# Reading an Acidic Helical Surface: A Nanobody Against a Bacterial DNA Polymerase Beta Domain Protein

How can a small binding domain grip a surface that is both greasy and negatively charged? The site studied here poses that problem. One stretch of helix displays several aspartates among leucine, methionine and tyrosine side chains, and a neighbouring strand adds a leucine and a serine. A binder must cover the nonpolar patches without leaving the acidic groups unanswered.

The target is a DNA polymerase beta domain protein region from Bacteria, possibly one domain of a longer protein. The binder is a nanobody, a single antibody domain that makes contact mainly through three loops, CDR1, CDR2 and CDR3. Structures and effects alike are computed: each effect reflects how a structure prediction model scores the interface, and no experiment has confirmed it.

Target sequence: MTPSIESDPILRAFLERIASVRPLIKRIVLFGSRARGTHRSDSDYDVLLVVSRKDDALLDVLYDAVMDVLLEHGRLVSLKVFPEREFSRLQSLRSPFMEHVNREGVLIG

Starting nanobody: EVQLVESGGGLVQTGDSLRLSCAASGSVLKFLPMAWFRQAPGKQRELVARVSIRGITTYADFAKVRFTISRDTAKQTVYLQMSSLRPEDTAVYYCAVLGESGFYWGQGTQVTVSS

Folding the sequences together gives this model.
Amino acid sequence: MTPSIESDPILRAFLERIASVRPLIKRIVLFGSRARGTHRSDSDYDVLLVVSRKDDALLDVLYDAVMDVLLEHGRLVSLKVFPEREFSRLQSLRSPFMEHVNREGVLIG
Amino acid sequence: EVQLVESGGGLVQTGDSLRLSCAASGSVLKFLPMAWFRQAPGKQRELVARVSIRGITTYADFAKVRFTISRDTAKQTVYLQMSSLRPEDTAVYYCAVLGESGFYWGQGTQVTVSS
Repeated sequence: MTPSIESDPILRAFLERIASVRPLIKRIVLFGSRARGTHRSDSDYDVLLVVSRKDDALLDVLYDAVMDVLLEHGRLVSLKVFPEREFSRLQSLRSPFMEHVNREGVLIG
Repeated sequence: EVQLVESGGGLVQTGDSLRLSCAASGSVLKFLPMAWFRQAPGKQRELVARVSIRGITTYADFAKVRFTISRDTAKQTVYLQMSSLRPEDTAVYYCAVLGESGFYWGQGTQVTVSS
């Protein structure tokens, strides 16, 4: 059974807190146990972000959101942040990590 | 990878000041977001203060007036200056670094404030 990802309060809270930098984010992908539906209630949220570039101002907003969601909801959003160029390269190489993400990932933004 | 070494805890009296230090070492190429947390016996671990990659600081309400987080980029060290200490500040204080795979934690340093 696959849970409704669009209504998940943790993902909603995270997406709301990163709204100010959303134009700099090309893709937001949930992966791991939460995407597979095999998670426990206390499992982390594994989230991959493809961004135009990985600068300090963007990362501040992303990690502030992670911290705030952890404090408000008690759940960790575990980020993997890739510049678009590196993501494309890893896709073309079909790394074991990228095959996992492609097979099980759910686009959420 | 990041290794954290905390220091500066101890027994002090109400009204005293104390400075905690957390030295980050290992393969640190950029100063990561860092935070201080504390945990009193029987209570949940709670945020005290944090500093972002760009140096922006944020404090819990109880810490806003009495505590100051700062860092020395040259030494890869973050500090928590605590003033006007009270018995309710008694806790183990933890340094934390927020990386891509979640938090890395130090071992903690005990702060005990007697009346």

Residues are numbered sequentially along each chain, not by an antibody scheme. In the starting model, the binder's Arg50 and Arg54 form salt bridges with the target's Asp68 and Asp60. Its Ile53 packs on target Asp56 and Leu59, while Pro33 covers target Tyr63. Leu98 and Phe103 in CDR3, with framework residues Phe37 and Leu47, cover the nonpolar surface around target Met67 and Leu71. This design is the first reference. Each variant is compared with the reference of the moment and replaces it only if predicted to be better.

## 1. P33K/E100I

This variant puts lysine at position 33 in CDR1 and isoleucine at position 100 in CDR3. It is predicted to destabilize the complex strongly, so the starting design remains the reference. There, the binder's Pro33 packs on target Tyr63, and Glu100 lies only at the edge of target Tyr63, Ser78 and Leu79. The model finds no reliable placement for the variant, so its new contacts cannot be read. One plausible factor is that a long, charged lysine replaces a compact nonpolar residue against the tyrosine.

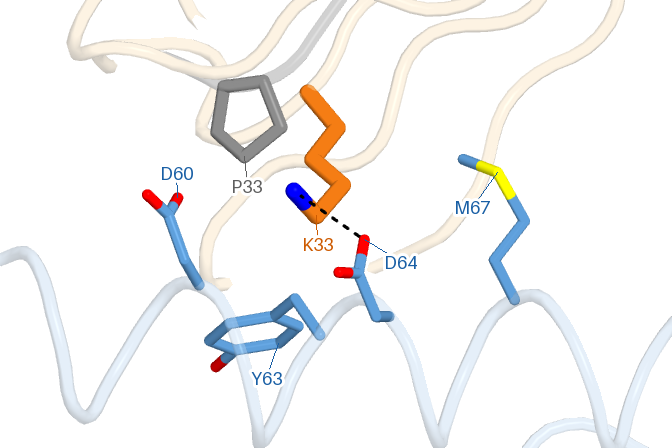
Close-up of P33K, with the old side chain in gray, the new one in orange and target residues, including Tyr63 and Met67, in blue. Each close-up shows one of several predicted models, with close polar atoms joined by dashes; the text follows the consensus of the predictions, so the two can differ.

## 2. I53V/R54F

Two neighbours in CDR2 change: Ile53 becomes valine and Arg54 becomes phenylalanine. The pair is predicted to destabilize the complex strongly, and the reference stands. In that reference, Ile53 packs on target Asp56 and Leu59, while Arg54 packs along target Asp56, Ala57 and Asp60 and forms a salt bridge with Asp60. Both residues also make backbone hydrogen bonds to Asp60. The variant's interface is not confidently modelled. Phenylalanine cannot supply the positive charge that pairs with Asp60, which may contribute, though the two mutations are not separated.

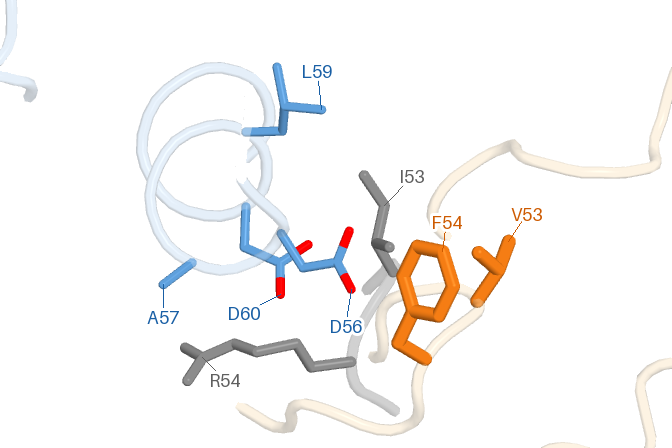
Close-up of I53V and R54F beside target Asp56, Ala57, Leu59 and Asp60.

## 3. K30R/L98I

Here Lys30 in CDR1 becomes arginine and Leu98 in CDR3 becomes isoleucine. The variant is predicted to stabilize the complex and becomes the new reference. Lys30 has no lasting contact with the target, whereas Arg30 forms a salt bridge with target Asp56. At position 98, leucine packs on target Val66 and Met67; isoleucine keeps Met67 and exchanges Val66 for Tyr63. The binder's Phe37 also reaches Met67, and Phe103 reaches Leu76. The new charge pair is a likely contributor, but the gain belongs to the two mutations together.

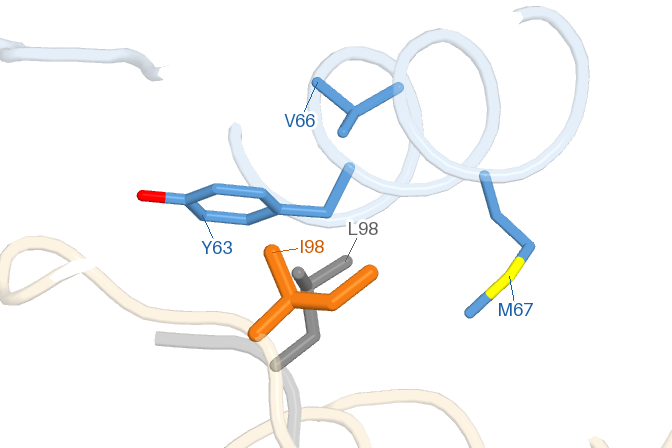
Close-up of L98I with target Tyr63, Val66 and Met67.

## 4. R54H/E100Q/F103L

This triple variant changes Arg54 in CDR2 to histidine, and Glu100 and Phe103 in CDR3 to glutamine and leucine. Strong destabilization of the complex is predicted, and the reference is kept. Before the change, the binder's Arg54 is paired with target Asp60, Glu100 forms a salt bridge with target Lys54, and Phe103 packs on target Met67, Leu70 and Leu76. No trustworthy arrangement emerges afterwards. Two charged partners are weakened or removed at once, a reasonable suspicion for the loss, but the share of each mutation is unknown.

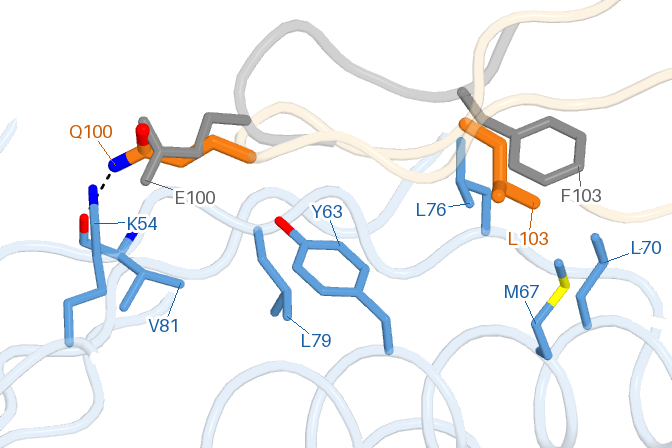
Close-up of E100Q and F103L near target Lys54, Met67, Leu70 and Leu76.

## 5. L29S/S101G

Leu29 in CDR1 becomes serine, and Ser101 in CDR3 becomes glycine. The variant is predicted to stabilize the complex, and both mutations pass into the reference. The contacts say little about why. Position 29 has no steady contact with the target before or after. Ser101 has none either, while Gly101 just grazes target Ser78 and Leu79. Neither mutation can be credited on its own.

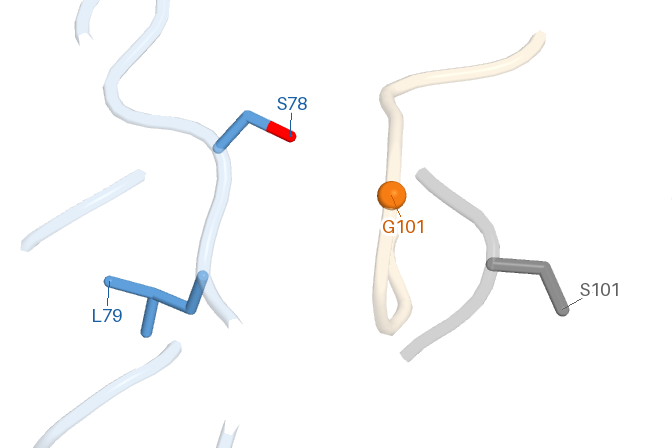
Close-up of S101G beside target Ser78 and Leu79.

## 6. A35L/F103P

Ala35 in CDR1 is enlarged to leucine, and Phe103 in CDR3 is replaced by proline. This combination is predicted to destabilize the complex, so the reference does not change. Leu35 does pack on target Met67, which Ala35 only grazes. Pro103, however, keeps target Leu70 and Leu76 but gives up Met67, and the binder's Arg50 loses its packing on Met67 too. Proline is smaller than phenylalanine and lacks its aromatic ring, so it probably covers the nonpolar surface less well.

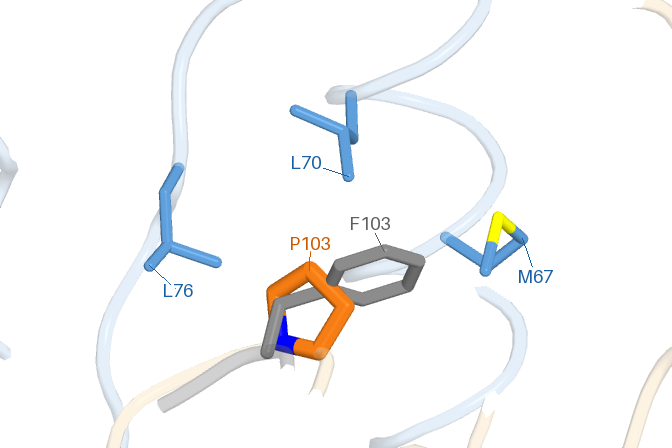
Close-up of F103P with target Met67, Leu70 and Leu76.

## 7. F31P/I53L

Phe31 in CDR1 becomes proline, and Ile53 in CDR2 becomes leucine. The complex is predicted to be strongly destabilized, leaving the reference in place. Yet the modelled contacts hardly move. Leu53 still packs on target Asp56, Leu59 and Asp60 and keeps its backbone hydrogen bond to Asp60; only the packing on target Tyr63 disappears. Position 31 has no steady target contact in either design. The listed contacts do not explain so large an effect.

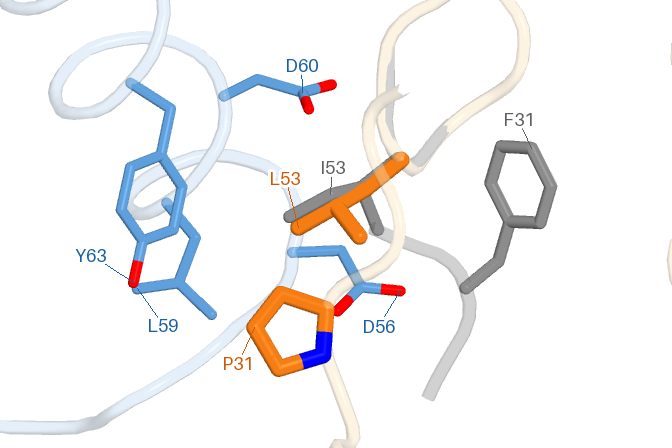
Close-up of F31P and I53L, with target Asp56, Leu59, Asp60 and Tyr63.

## 8. I53K/F103I

Lysine replaces Ile53 in CDR2, and isoleucine replaces Phe103 in CDR3. The prediction is again strong destabilization, and the reference is retained. Lys53 gains a salt bridge with target Asp56 but loses the packing of Ile53 on target Leu59, Asp60 and Tyr63, as well as its backbone hydrogen bond. Meanwhile the binder's Arg30 lets go of Asp56. The two positive side chains may be competing for one aspartate. Arg50 gains a salt bridge with target Asp64, but Ile103 only skims Leu70 and Leu76.

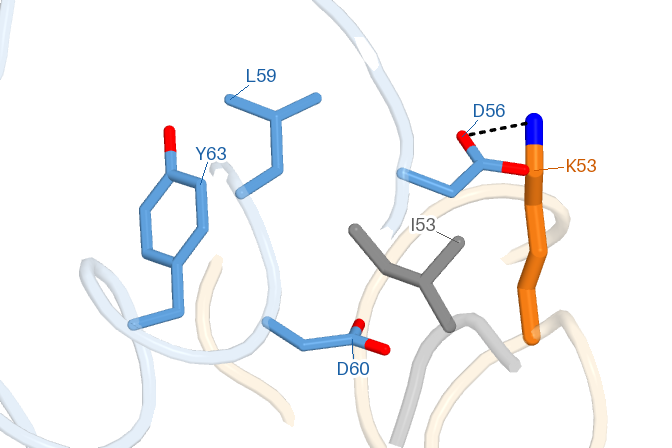
Close-up of I53K near target Asp56, Leu59, Asp60 and Tyr63.

## 9. R30L/R54K

Both mutations touch arginines: Arg30 in CDR1 becomes leucine, and Arg54 in CDR2 becomes lysine. The variant is predicted to destabilize the complex strongly and is not carried forward. In the reference, Arg30 pairs with target Asp56 and Arg54 with target Asp60. The model does not settle on a dependable pose for the variant. Leucine cannot answer Asp56's charge, a likely part of the problem. Lysine does keep a positive charge at position 54, so how much that change costs remains open.

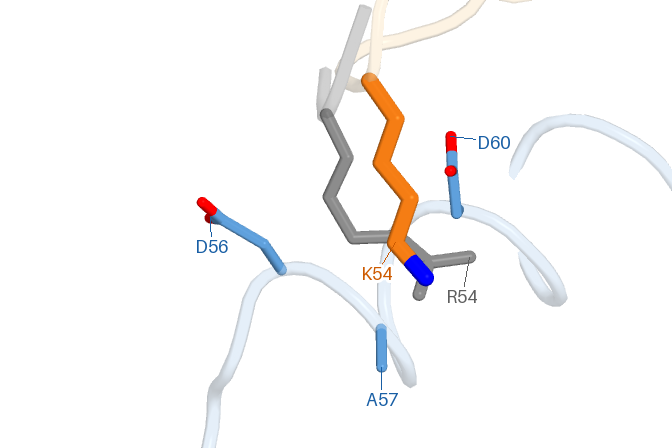
Close-up of R54K with target Asp56, Ala57 and Asp60.

## 10. P33V/S52L

Pro33 in CDR1 becomes valine, and Ser52 in CDR2 becomes leucine. This variant is predicted to stabilize the complex and is the new reference. Val33 preserves the packing on target Tyr63. Ser52's hydrogen bond to target Asp60 is lost, but Leu52 packs against target Asp60 and Asp64. Nearby, the binder's Leu32 now covers Tyr63 and Arg50 forms a salt bridge with Asp64, while Phe37 loses Met67. The larger nonpolar side chain at position 52 may compensate for the lost polar contact, although P33V could also contribute.

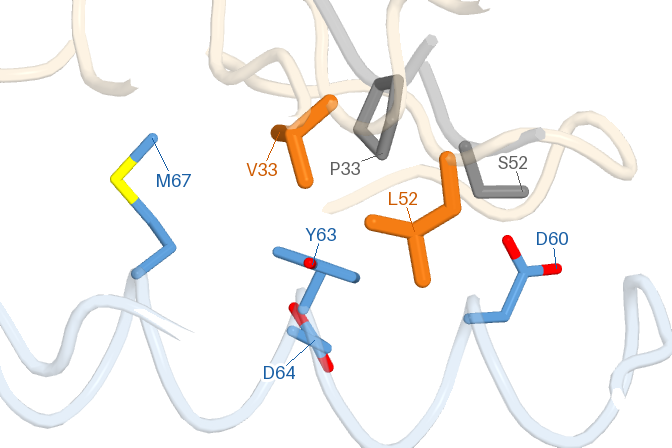
Close-up of P33V and S52L around target Asp60, Tyr63, Asp64 and Met67.

## 11. R30N/R54Y/I98V

Three contact positions change: Arg30 to asparagine in CDR1, Arg54 to tyrosine in CDR2, and Ile98 to valine in CDR3. Strong destabilization is predicted, and the reference holds. It has salt bridges from the binder's Arg30 to target Asp56 and from Arg54 to target Asp60, with Ile98 packing on target Tyr63 and Met67. The variant yields no well-defined interface. Removing two positive charges from an acidic surface offers a plausible reason, while the effect of the small trim at position 98 cannot be isolated.

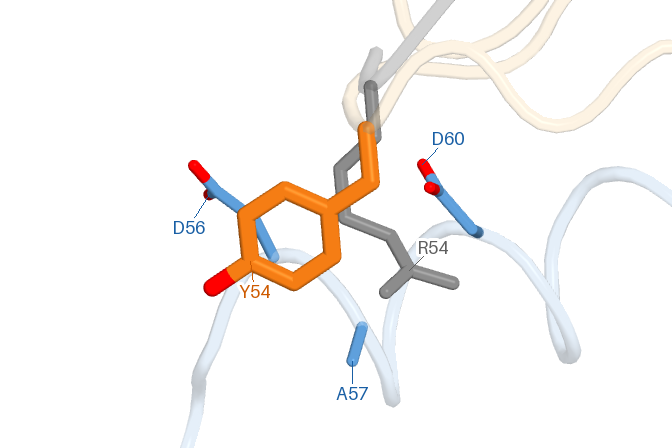
Close-up of R54Y beside target Asp56, Ala57 and Asp60.

## 12. L32A/G102Q/F103L

Leu32 in CDR1 becomes alanine, while Gly102 and Phe103 in CDR3 become glutamine and leucine. The triple variant is predicted to stabilize the complex, and all three mutations enter the reference. Ala32 still packs on target Tyr63. Gln102 forms a hydrogen bond to target Ser78, where Gly102 had no steady contact, and Gly101 adds a backbone hydrogen bond to the same serine. Leu103 keeps target Leu76 but loses Leu70. Glutamine's polarity suits Ser78 and may help, but no single mutation can claim the gain.

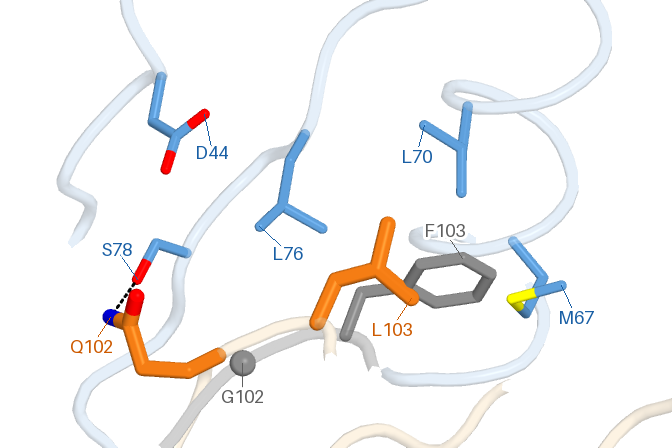
Close-up of G102Q and F103L with target Met67, Leu70, Leu76 and Ser78.

## 13. L52Q/R54H/G101V

Leu52 and Arg54 in CDR2 become glutamine and histidine, and Gly101 in CDR3 becomes valine. The variant is predicted to destabilize the complex strongly; the reference is unchanged. Its Leu52 packs on target Asp60 and Asp64, its Arg54 pairs with Asp60, and its Gly101 makes a backbone hydrogen bond to target Ser78. None of these can be traced in the variant, whose pose is uncertain. Histidine is a weaker source of positive charge than arginine, one possible cause among three simultaneous changes.

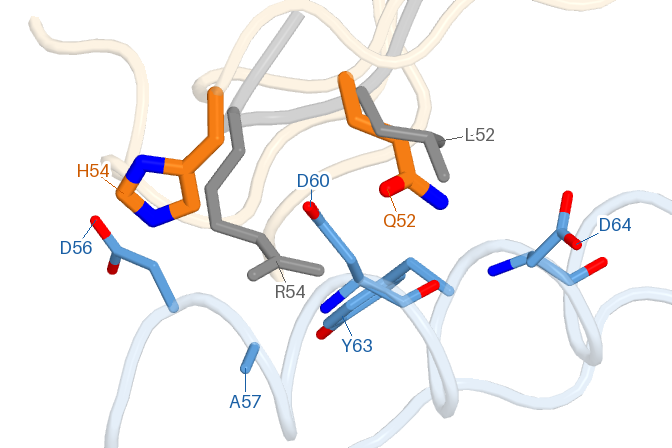
Close-up of L52Q and R54H, with the variant laid onto the earlier design's pose, near target Asp56, Asp60 and Asp64.

## 14. R30K/I98G

Arg30 in CDR1 reverts to lysine, and Ile98 in CDR3 is cut back to glycine. The complex is predicted to be strongly destabilized, and the reference remains. In it, Arg30 forms a salt bridge with target Asp56 and Ile98 packs on target Tyr63. The variant's own contacts are too uncertain to interpret. Glycine has no side chain with which to cover the tyrosine, so lost packing is a fair inference, but the lysine may matter as well.

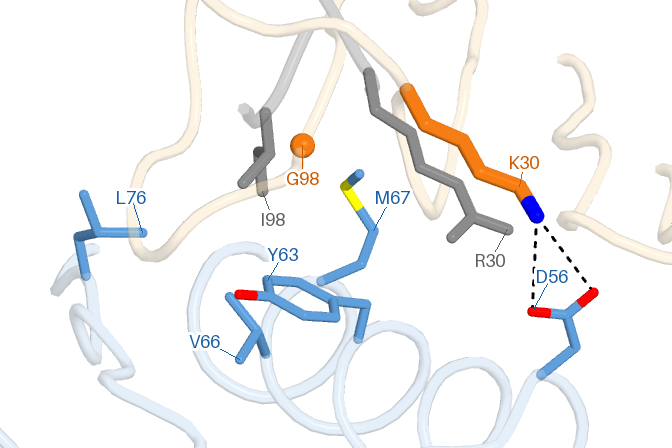
Close-up of R30K and I98G with target Asp56, Tyr63 and Met67.

## 15. V33P/R50K

Val33 in CDR1 returns to proline, and Arg50 in CDR2 becomes lysine. This pair is predicted to destabilize the complex strongly, so neither mutation is kept. Lys50 reproduces Arg50's modelled contacts: salt bridges with target Asp64 and Asp68, and packing on Met67. Pro33 retains target Tyr63 but loses Met67. Elsewhere, the binder's Arg30 loses its salt bridge with target Asp56, Ala32 its packing on Tyr63, and Phe37 its packing on Met67. These losses are consistent with a poorer fit, but they do not show which mutation causes it.

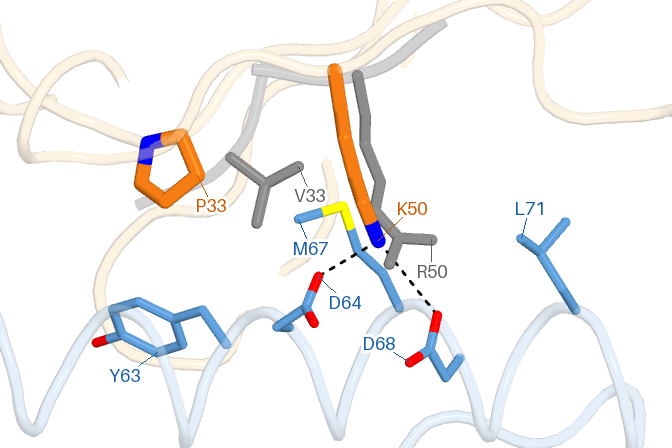
Close-up of V33P and R50K among target Tyr63, Asp64, Met67 and Asp68.

## 16. R30T/R54Y/I56F

Arg30 in CDR1 becomes threonine, and in CDR2 Arg54 becomes tyrosine and Ile56 phenylalanine. Strong destabilization of the complex is predicted, and the reference stays. Thr30 has no lasting contact with the target. Tyr54 still packs on target Asp56 and Asp60 and keeps the backbone hydrogen bond to Asp60, but the salt bridge is gone. Phe56 gains packing on target Asp64, while the binder's Ile53 loses target Leu59. The likely cost is the loss of both charge pairs, which the new aromatic contact does not offset.

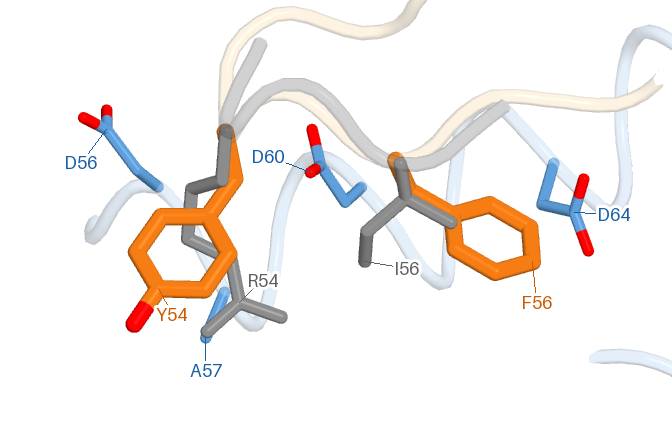
Close-up of R54Y and I56F beside target Asp56, Asp60 and Asp64.

## 17. I56N/T58A/G101Q

Ile56 and Thr58 in CDR2 become asparagine and alanine, and Gly101 in CDR3 becomes glutamine. The variant is predicted to destabilize the complex, and the reference is retained. Gln101 keeps the backbone hydrogen bond to target Ser78 and adds packing on target Leu79 and Lys80, plus a hydrogen bond to Lys80. Other contacts vanish: the binder's Gln102 loses Ser78, Arg50 loses its salt bridge with Asp68, and Phe37 loses Met67. Positions 56 and 58 are marginal throughout. The bulkier residue 101 may gain its contacts at its neighbours' expense.

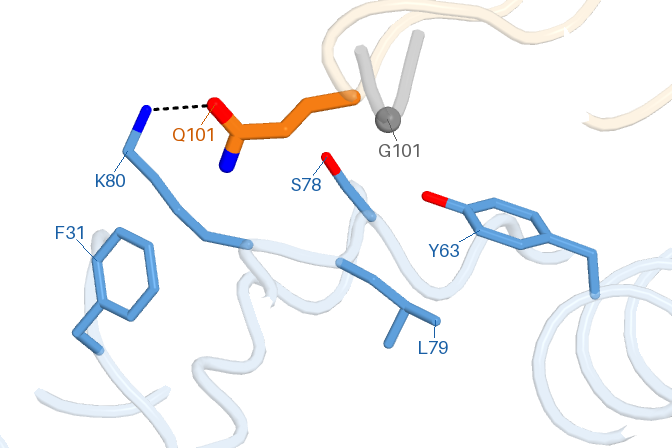
Close-up of G101Q with target Ser78, Leu79 and Lys80.

## 18. L52M/R54Y/L103I

Leu52 and Arg54 in CDR2 become methionine and tyrosine, and Leu103 in CDR3 becomes isoleucine. The prediction is strong destabilization, with no change of reference. Met52 holds on to target Asp60 and Asp64 and adds Tyr63. Tyr54, by contrast, packs on target Asp56 and Leu59 and loses every listed contact with Asp60. Ile103 merely brushes Leu70 and Leu76, and the binder's Arg30 drops its salt bridge with target Asp56. The missing positive charge at position 54 is again a reasonable suspect, not a proven cause.

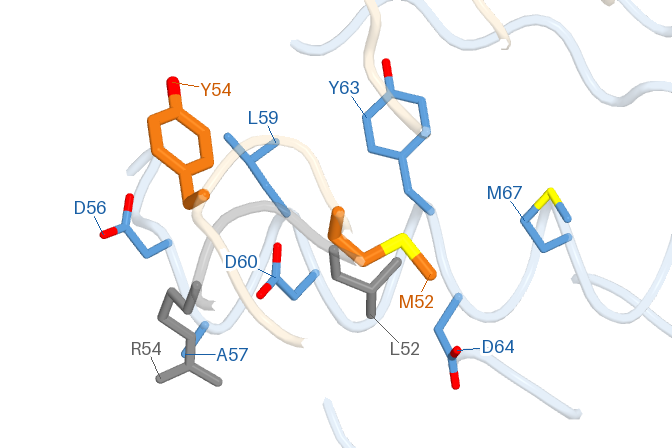
Close-up of L52M and R54Y with target Asp56, Leu59, Asp60 and Tyr63.

## 19. R30N/R54E

Arg30 in CDR1 becomes asparagine, and Arg54 in CDR2 becomes glutamate. The variant is predicted to destabilize the complex strongly, and the reference survives. The binder's two arginines there pair with target Asp56 and Asp60. The altered interface has no confident model. Asparagine is neutral, and glutamate brings a negative charge towards aspartates, so lost attraction and added repulsion are the probable trouble.

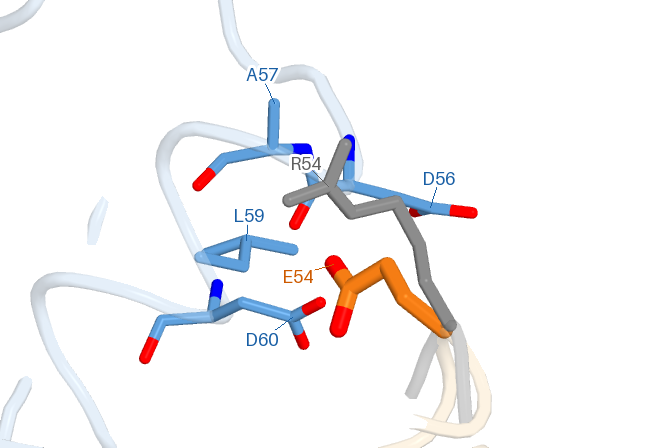
Close-up of R54E, with the variant laid onto the earlier design's pose, near target Asp56, Ala57, Leu59 and Asp60.

## The final design

The best design overall is the reference established by L32A/G102Q/F103L, which also carries K30R, L98I, L29S, S101G, P33V and S52L. Its complex is predicted to be much more stable than that of the starting nanobody, and its interface is confidently modelled.

Final nanobody: EVQLVESGGGLVQTGDSLRLSCAASGSVSRFAVMAWFRQAPGKQRELVARVLIRGITTYADFAKVRFTISRDTAKQTVYLQMSSLRPEDTAVYYCAVIGEGQLYWGQGTQVTVSS

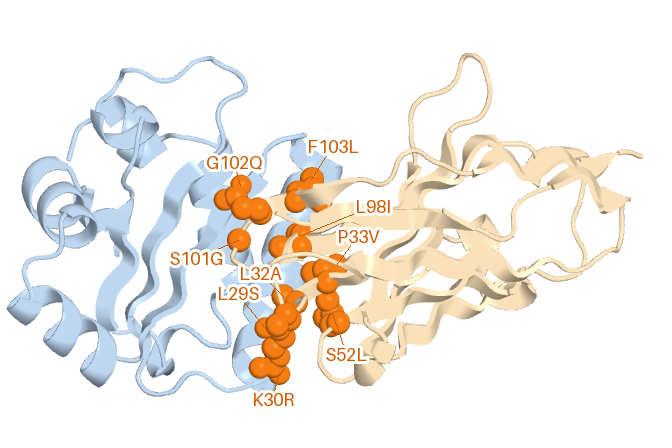
The whole final complex, with the target in pale blue, the binder in pale orange and the side chains that differ from the start as orange spheres.

## What this target wants from a binder

The predictions favor positive charge facing the acidic helix. Arginine at binder position 54 is the most consistent signal: phenylalanine, histidine, lysine, tyrosine and glutamate all appear only in strongly destabilized variants, though always with other mutations. Arginine at position 30, paired with target Asp56, is favored over lysine, leucine, asparagine and threonine, with the same caution. Arg50 faces target Asp64 and Asp68; lysine copies its contacts, but was tried only alongside V33P.

Between these charges, the predictions favor fitted nonpolar side chains. Position 53 suits isoleucine, since variants with valine, leucine or lysine all fare much worse. Leucine at position 52, valine at 33 and isoleucine at 98 belong to the best design, and the alternatives tried later at each position coincide with losses. Alanine at position 32 is enough to touch target Tyr63.

Near target Ser78, small Gly101 and polar Gln102 are favored; valine or glutamine at 101 appears only in poorer variants. Leucine at 103 covers target Leu76, but its record is mixed: it occurs in one strongly destabilized variant and in the best design. Isoleucine and proline there appear only in losing combinations.

What to avoid, on these predictions, is removing or reversing the charge at positions 30 and 54, placing a second positive side chain at 53 to compete for Asp56, and judging a design by added contacts alone. G101Q gains several contacts within a variant that is still predicted to be worse.